Substitutions in a minibinder against a DUF4375 domain-containing protein

The target is a DUF4375 domain-containing protein from Pseudomonadota, possibly a single domain of it. Its site is mostly helical and mixes hydrophobic side chains with glutamines and charged residues.

Target sequence: MAGLSEDDILRRPLADIERMLPDEHPTAYYLYAARLFQEGRKDDSVFWFYAGQLRYRFYLSANPGLPPDGDPAVMSSLNATIGQTINEYAGGDVQLWSGSIDRALAWDAATDNGFTSKTAHNKQWNEVRTGLSQLRDMITSQADQIRAQRAKAGMPNR

Starting minibinder, 82 residues: MININYEEMSLKEFIEILEELRKDPRVSEKDKKAIDEILKNLKESDEDSGGWKFLAQGFMMLLEQDEELRAIFEEEVKKKRR

This is the structural model for those sequences.
Amino acid sequence: MAGLSEDDILRRPLADIERMLPDEHPTAYYLYAARLFQEGRKDDSVFWFYAGQLRYRFYLSANPGLPPDGDPAVMSSLNATIGQTINEYAGGDVQLWSGSIDRALAWDAATDNGFTSKTAHNKQWNEVRTGLSQLRDMITSQADQIRAQRAKAGMPNR
Amino acid sequence: MININYEEMSLKEFIEILEELRKDPRVSEKDKKAIDEILKNLKESDEDSGGWKFLAQGFMMLLEQDEELRAIFEEEVKKKRR
């Protein structure tokens, strides 16, 4: 983790972290999203989770030779832990969920990437963005089913 | 099991599983349409692209909503592993 330690993410003012994230390893986004969630800023946690997931998948796509038990495995673990919690929350409001993905796509387009160069890996950048946009489309197309399944399971629909 | 690690699958392997899944007579016409849309996008994807992993993620969300489809998918994954 260059620049931001795990302790920094837990303790520093939110605005400082957000200014530094574009230059950080995408793990930092997941940890920040988890902090936001724990502090009750759950809607913002969904946005930062998807921004982080987008940039992590971009990073891995740009670096296909990474050892599979290293950063690829770390992302899988973060998706299974932090991602599971955040997605369970996001599923309770499908408009928020799809809107947060749109915010992440817009933010990513407007914000330089100091960790993985968009210009050096422009093909990979466009491909991961297309994939996330397709995921957003699947969420919106399944909105009624998501709401129905959550109601049946006794889970909140906001 | 929904926790099957699709992150470790190749694009080719994932496509092959979905093609077998859509041929299964237990899969509804609605589900076949959804699978065919996903397959179209996967076949236009690059193996090294992280983008197709988002499609796989979305497919796993479909399985969370359809226990019968999930059971058939898990059978097809087991066949590929043995």
């Amino acid at each position: 983790m260059a620049g931001l330690s795990e302790d920094d993410i837990l303790r520093r003012p939110l605005a400082d972290i957000e200014r530094m994230l574009p230059d950080e390893h995408p793990t930092a986004y997941y940890l920040y999203a988890a902090r936001l969630f724990q502090e009750g800023r759950k809607d913002d946690s969904v946005f930062w989770f998807y921004a982080g997931q987008l940039r992590y998948r971009f990073y891995l796509s740009a670096n296909p030779g990474l050892p599979p038990d290293g950063d690829p495995a770390v992302m899988s673990s973060l998706n299974a832990t932090i991602g599971q919690t955040i997605n369970e929350y996001a599923g309770g409001d499908v408009q928020l969920w799809s809107g947060s993905i749109d915010r992440a796509l817009a933010w990513d387009a407007a914000t330089d990437n100091g960790f993985t160069s968009k210009t050096a890996h422009n093909k990979q950048w466009n491909e991961v963005r297309t994939g996330l946009s397709q995921l957003r489309d699947m969420i919106t197309s399944q909105a009624d089913q998501i709401r129905a399944q959550r109601a049946k399971a006794g889970m909140p629909n906001r | 099991m929904i926790n099957i690690n699709y992150e470790e699958m190749s694009l080719k392997e994932f496509i092959e599983i979905l093609e077998e899944l859509r041929k299964d007579p237990r899969v509804s016409e609605k589900d076949k349409k959804a699978i065919d849309e996903i397959l179209k996008n996967l076949k236009e994807s690059d193996e090294d692209s992280g983008g197709w992993k988002f499609l796989a993620q979305g497919f796993m969300m479909l399985l969370e909503q359809d226990e019968e489809l999930r059971a058939i998918f898990e059978e097809e994954v087991k066949k590929k592993r043995r």

The structures and binding outcomes here are all computed predictions, and none is measured. At the start, the binder's third helix supplies much of the interface. Its Phe54 lies among target Gln53, Leu54, Arg57, Gly131, Leu132 and Leu135, while its Met61 and Gln65 reach target Trp97 and Ile146 respectively. From the binder's loops, Glu7 pairs with target Arg57 and Asp46 with target Lys123. Substitutions are always in the binder, and each mutant is made from the running best, initially the starting design.

For the K53Q and F54N mutant, predicted binding is far worse. In helix 3, binder position 53 nearly loses touch with target Arg57. Binder Asn54 hydrogen-bonds to that arginine but gives up the ring's packing against target Gln53, Leu54 and Leu135. A small amide is probably a poor filler for this leucine-lined pocket.

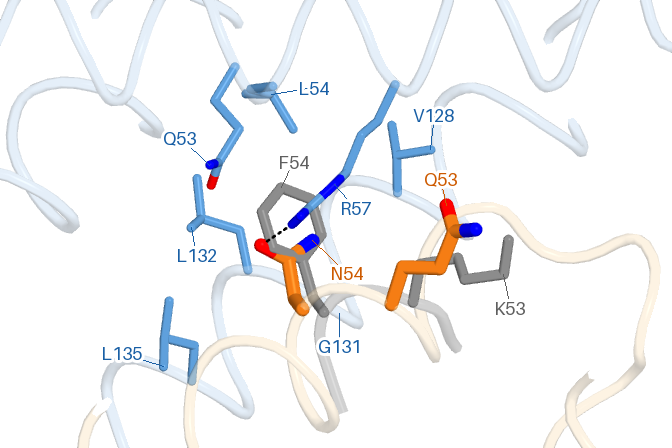
F54N and K53Q near target Leu54, Arg57 and Leu135, with old side chains gray, new ones orange and target residues blue. In every panel, a dashed line is a polar contact in that particular model; some don't hold up in repeat predictions, and the text doesn't count them.

Against the running best, E7W, K53I, F54L and L55V are predicted to leave a far poorer binder. Binder Trp7 loses the salt bridge to target Arg57, and the leucine replacing Phe54 falls short of target Leu54 and Leu135. Binder Ile53 and Val55 keep their partners, so the lost charge pair and ring are the likelier causes.

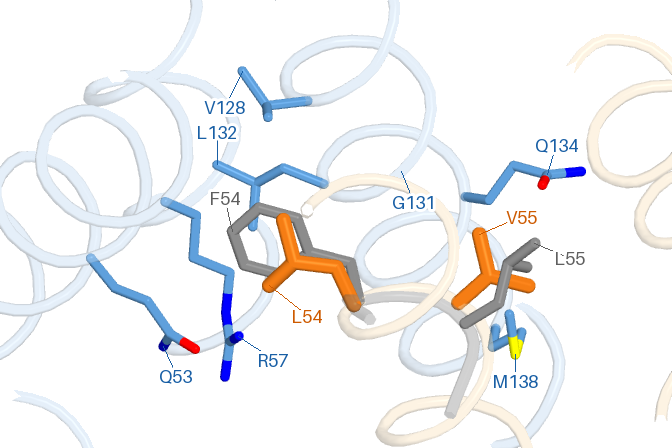
F54L and L55V near target Arg57, Leu132 and Gln134.

In a word, the prediction for S28T with G50Q is better. Binder loop position 28 has no steady target contact before or after. In helix 3, where glycine only grazed the target, Gln50 hydrogen-bonds to target Arg57, lies against Arg57 and Leu60, and makes a backbone hydrogen bond with Ser61. Filling this space plausibly explains the gain. Both substitutions are carried forward.

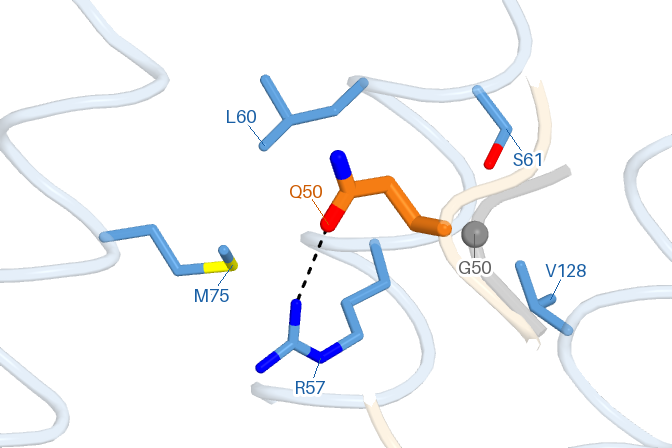
G50Q near target Arg57, Leu60 and Ser61.

Consider D46N with E47P, which leave predicted binding about the same. Binder Asn46 gives up the salt bridge to target Lys123 but replaces a like-charge approach to Glu127 with a hydrogen bond, and these effects may cancel. Its loop neighbour Pro47 finds no steady partner. The running best stays.

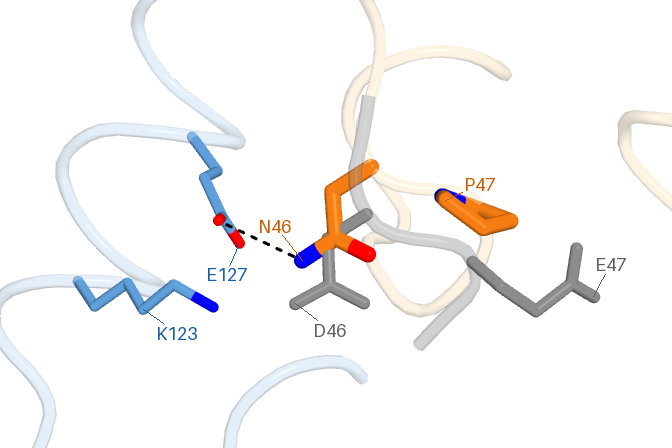
D46N and E47P near target Lys123 and Glu127.

Introduced into the running best, K53E and F54M produce a large loss in predicted binding. Binder Glu53 gains a salt bridge to target Arg57, while Met54 touches target Val128 but loses Gln53, Leu54 and Leu135. A flexible chain seems not to replace the broad ring, even with a new charge pair alongside.

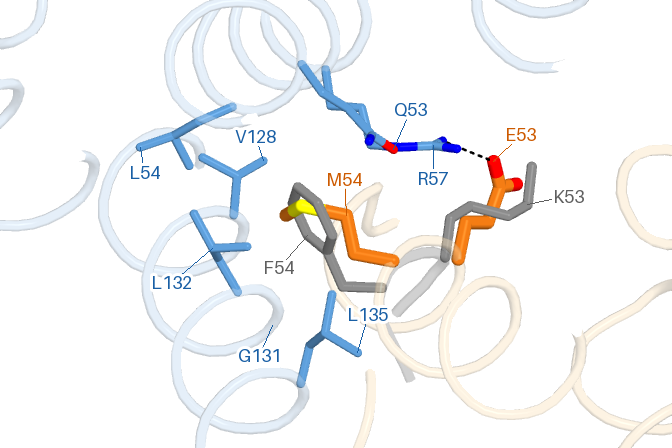
F54M and K53E near target Arg57, Val128 and Leu132.

For the S49K and L55Q mutant, modelled binding is worse. Binder Lys49 lacks serine's hydrogen bond to target Glu127, and Asp46 in the same loop loses its salt bridge to target Lys123. In helix 3, Gln55 stays against target Gln134 and bonds to its backbone. Either the altered loop or the loss of a hydrophobic side chain could be responsible.

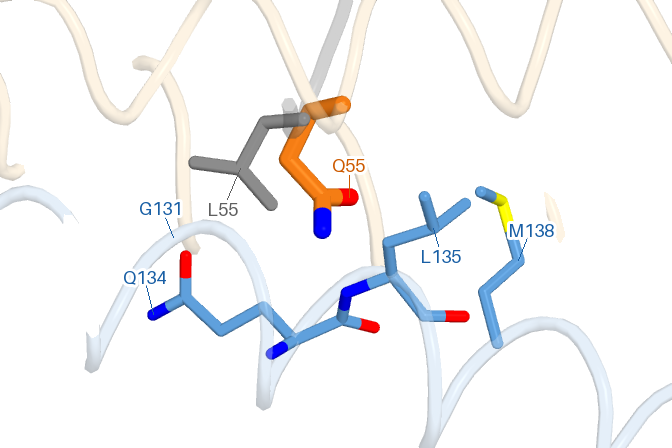
L55Q near target Gln134, Leu135 and Met138.

Compared with the running best, Q50G, Q57E, Q65E and D66N are expected to give a poorer binder. The new helix 3 glutamates, 57 and 65, form salt bridges with target Arg57 and Arg150 respectively, while binder Asn66 makes no steady contact. Returning to Gly50 strips away glutamine's hold on target Arg57, Leu60 and Ser61, which may outweigh those bridges.

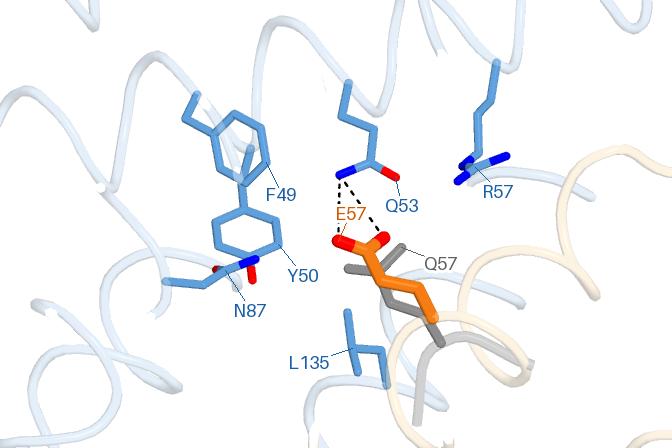
Q57E near target Gln53, Arg57 and Asn87.

The computed effect of N41L with Q50E is best summed up as neutral. Binder Leu41 in helix 2 rests on target Gln134 as asparagine did. Binder Glu50 preserves glutamine's packing and turns its hydrogen bond with target Arg57 into a salt bridge, suggesting that reach matters more here than added negative charge. Neither substitution is kept.

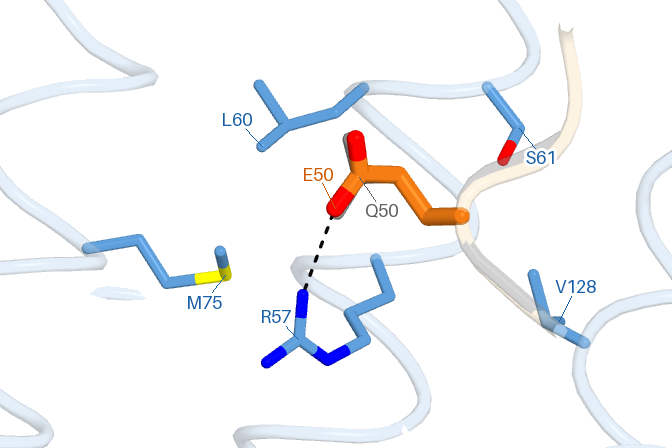
Q50E near target Arg57, Leu60 and Ser61.

Take Q57L with G58K. Together they hurt predicted binding badly. Binder Leu57 cannot make glutamine's hydrogen bond to target Gln53 and only brushes its surroundings. Binder Lys58 adds contacts with target Leu135, Met138 and Gln142, but placing a long, charged chain where helix 3 meets hydrophobic residues may cost more than it returns.

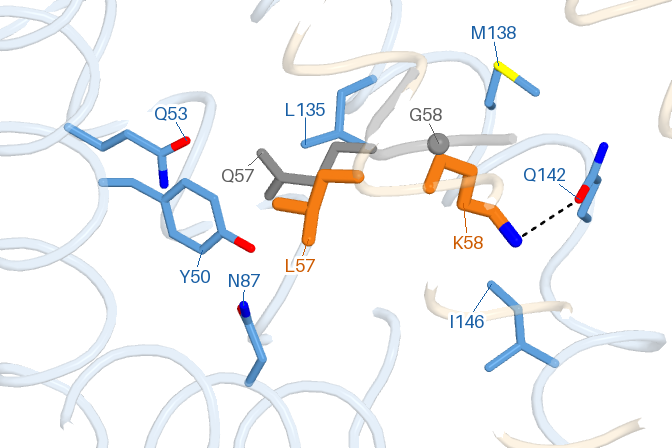
G58K and Q57L near target Gln53, Leu135, Met138 and Gln142.

Added to the running best, S49D, K53E, F54H and Q65M cause a large drop in modelled binding. Binder Asp49 puts a negative charge beside target Glu127, and binder Glu53 scarcely meets target Arg57. The polar ring of His54 bonds to that arginine but misses target Leu54 and Leu135. Any benefit from binder Met65 lying against target Ile146 and Arg150 is hidden.

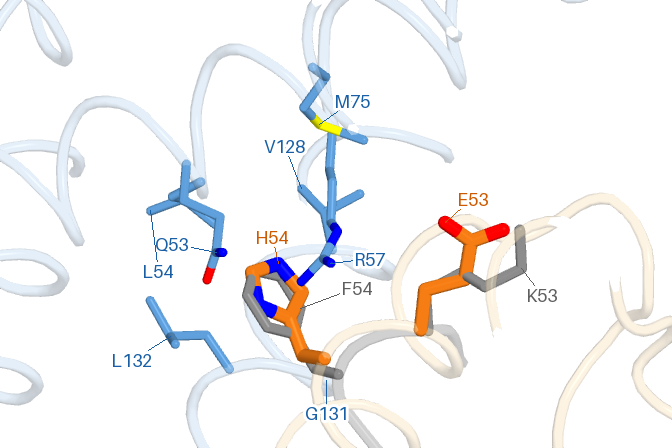
F54H and K53E near target Gln53, Leu54 and Arg57.

For the A34L, D46N, Q65I and D66N mutant, predicted binding is better. Binder Leu34 in helix 2 now reaches target Gln142, and Asn46 again bonds to target Glu127. Binder Ile65 keeps target Ile146 and Gln149 and exchanges Gln145 for Arg150 and Met155, while Asn66 settles against target Gln149. Broader nonpolar packing, joined by binder Leu62, is a plausible cause, though no substitution is isolated. All four are carried forward.

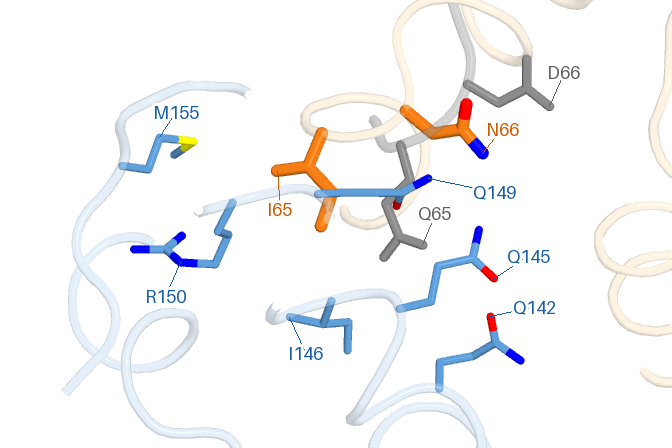
Q65I and D66N near target Ile146, Gln149, Arg150 and Met155.

Against the new running best, N5Y, E7S, G51T and I65T are predicted to make a much poorer binder. Binder Thr65, smaller and more polar than isoleucine, retains only target Gln149. Binder Ser7 loses the salt bridge to target Arg57, and Tyr5 has no steady partner. Binder Thr51 bonds to the backbone of target Glu127 as binder Asn46 and Ser49 lose that residue, so the damage may be spread out.

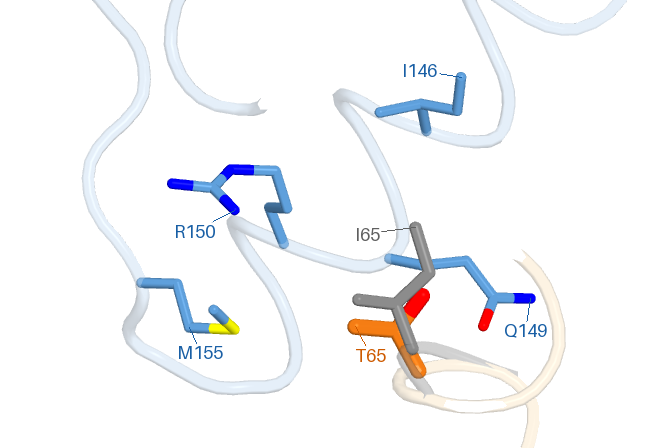
I65T near target Ile146, Gln149, Arg150 and Met155.

For Y6W, F54K, L55S and E68M, the prediction in brief is far worse. The mutant cannot be placed reliably on the target, so contacts offer no explanation. On chemical grounds, burying lysine in the pocket that held binder Phe54 should be costly, and Ser55 removes neighbouring hydrophobic bulk.

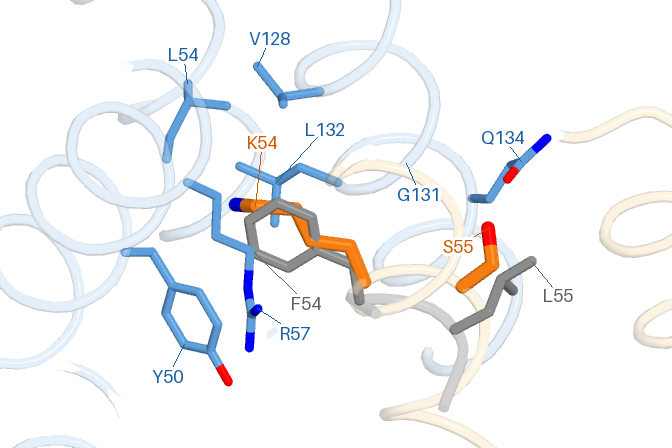
F54K and L55S, laid onto the earlier design's pose, near target Leu54, Arg57, Leu132 and Gln134.

Now consider E7D, N41L, F54V and I65V, which sharply weaken predicted binding. Binder Asp7 keeps the salt bridge, and Leu41 stays on target Gln134. Both valines shorten helix 3 side chains: Val54 holds target Leu135 but loses Gln53 and Leu54, and Val65 loses target Ile146. Hydrophobic character without enough size appears insufficient.

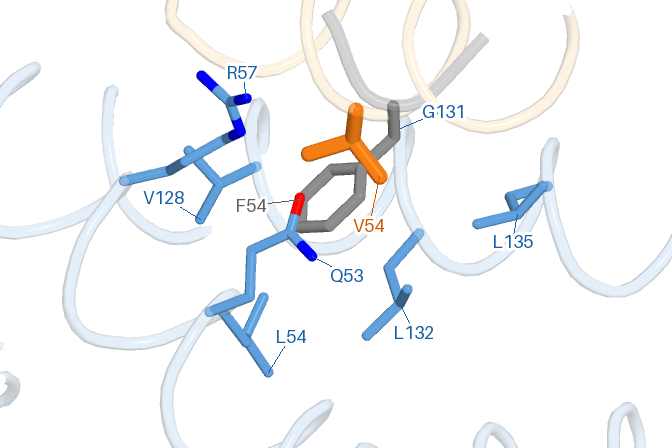
F54V near target Gln53, Leu54 and Leu135.

Placed in the running best, E7Y, N41W, F54I and N66T produce a loss in computed binding. Binder Ile54, like valine, misses target Gln53 and Leu54. Binder Tyr7 forfeits the salt bridge, and Thr66 only skims target Gln149. The larger Trp41 extends from helix 2 to target Asp137, but whether that softens the loss is unclear.

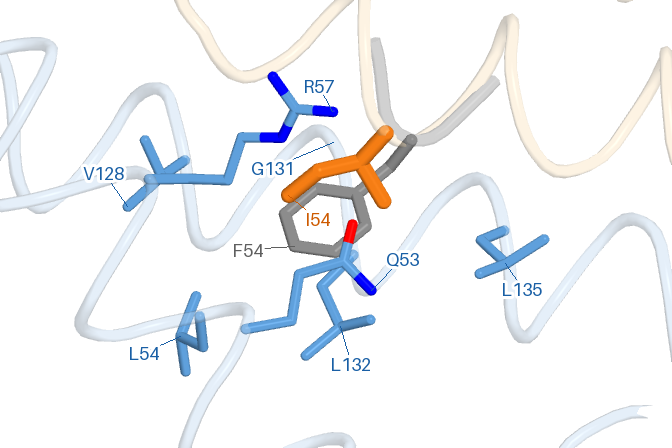
F54I near target Gln53, Leu54 and Leu135.

For the L34S and M61W mutant, predicted binding is about the same. Binder Ser34 trades packing against target Gln142 for a hydrogen bond. In helix 3, Trp61 keeps target Asn87 and Trp97 and adds Gly91 and Ile146. There seems to be room for a large ring, although the two substitutions could offset each other. The running best is unchanged.

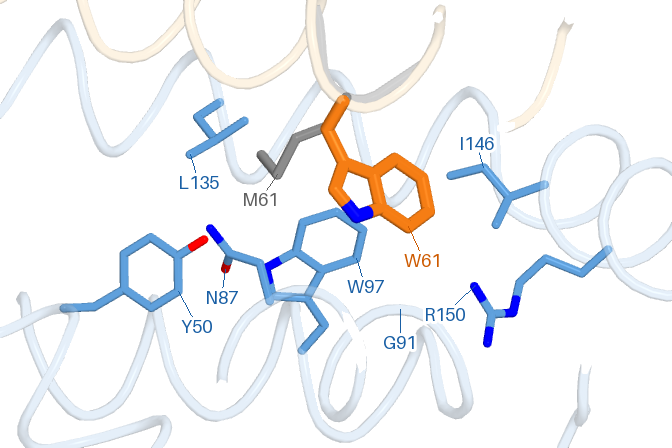
M61W near target Asn87, Gly91, Trp97 and Ile146.

Relative to the running best, N5D, D31L, F54N and L55I are expected to leave a far weaker binder. Binder Asn54 hydrogen-bonds to target Gln53 and Arg57 but again loses Leu54 and Leu135, suggesting that polar bonds cannot replace the ring's packing. Binder Leu31 also drops a hydrogen bond from helix 2 to target Gln145. Binder Ile55 keeps target Gln134, and Asp5 makes no lasting contact.

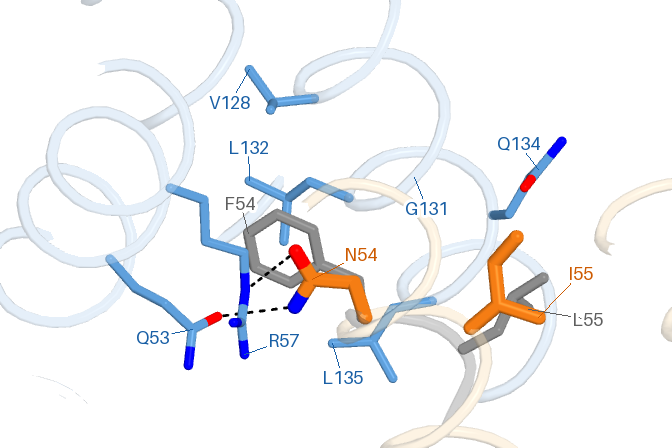
F54N and L55I near target Gln53, Arg57, Gln134 and Leu135.

In a word, E7D with S49Y is predicted to be worse. The shorter binder Asp7 fails to pair with target Arg57 here, although it did in an earlier mutant. Binder Tyr49 lies against target Gln124 and Glu127, while its loop neighbour Asn46 loses target Glu127. The bulky ring may unsettle the loop, or the missing salt bridge may matter more.

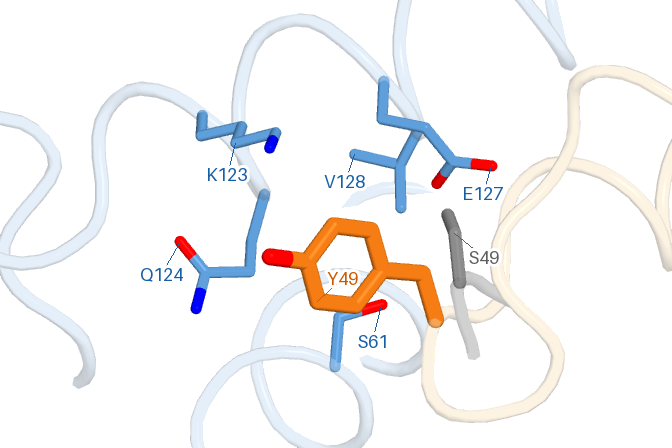
S49Y near target Gln124 and Glu127.

Take D31Q, L34M, I38L and Q50R, which together hurt predicted binding. In binder helix 2, Met34 keeps target Gln142, but Gln31 loses the bond to target Gln145 and Leu38 hardly reaches target Met138. Binder Arg50 still lies against target Arg57, yet it loses the hydrogen bond there and brings a like charge, probably an unfavorable exchange.

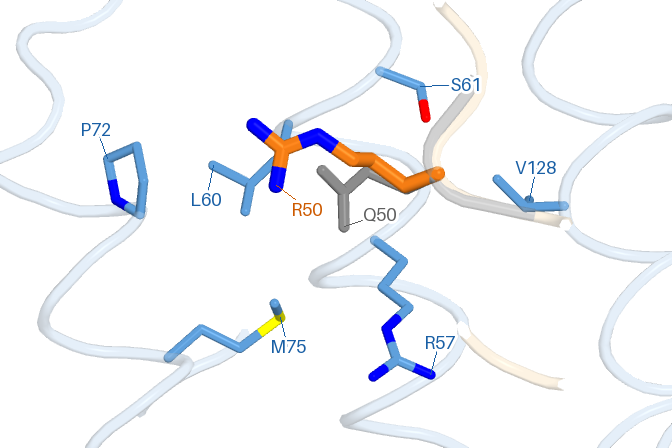
Q50R near target Arg57, Leu60 and Ser61.

The best design overall carries S28T, A34L, D46N, G50Q, Q65I and D66N, and it is predicted to bind far better than the start, with a confidently modelled interface.

Final sequence: MININYEEMSLKEFIEILEELRKDPRVTEKDKKLIDEILKNLKESNEDSQGWKFLAQGFMMLLEINEELRAIFEEEVKKKRR

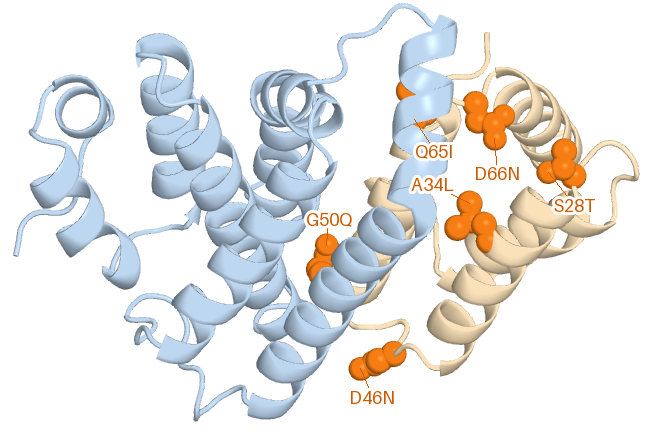
The whole final complex, with the target pale blue, the binder pale orange and side chains that differ from the start as orange spheres.

Against this target, the predictions favor a binder helix with phenylalanine at position 54, filling the pocket lined by target Leu54, Leu132 and Leu135. Every mutant replacing it fares worse, and no replacement with a modelled pose retains packing against target Leu54, although other substitutions always accompany the change. Along the same helix, they favor glutamine or glutamate at 50 to engage target Arg57, glutamine at 57 to bond with target Gln53, and probably glycine at 58. Sizeable hydrophobic side chains suit the far end: methionine or perhaps tryptophan at 61, leucine at 62, and isoleucine at 65 against target Ile146 and Met155.

Around that helix, the favored binder keeps Glu7 paired with target Arg57, small neutral polar residues at 46 and 49 beside target Glu127, and Asp31, Leu34 and Ile38 against target Gln145, Gln142 and Met138. The predictions tend to disfavor shrinking binder positions 54 or 65, putting charge against the hydrophobic patch, and bringing like charges up to target Arg57 or Glu127. New hydrogen bonds or salt bridges do not appear to repay the loss of central packing.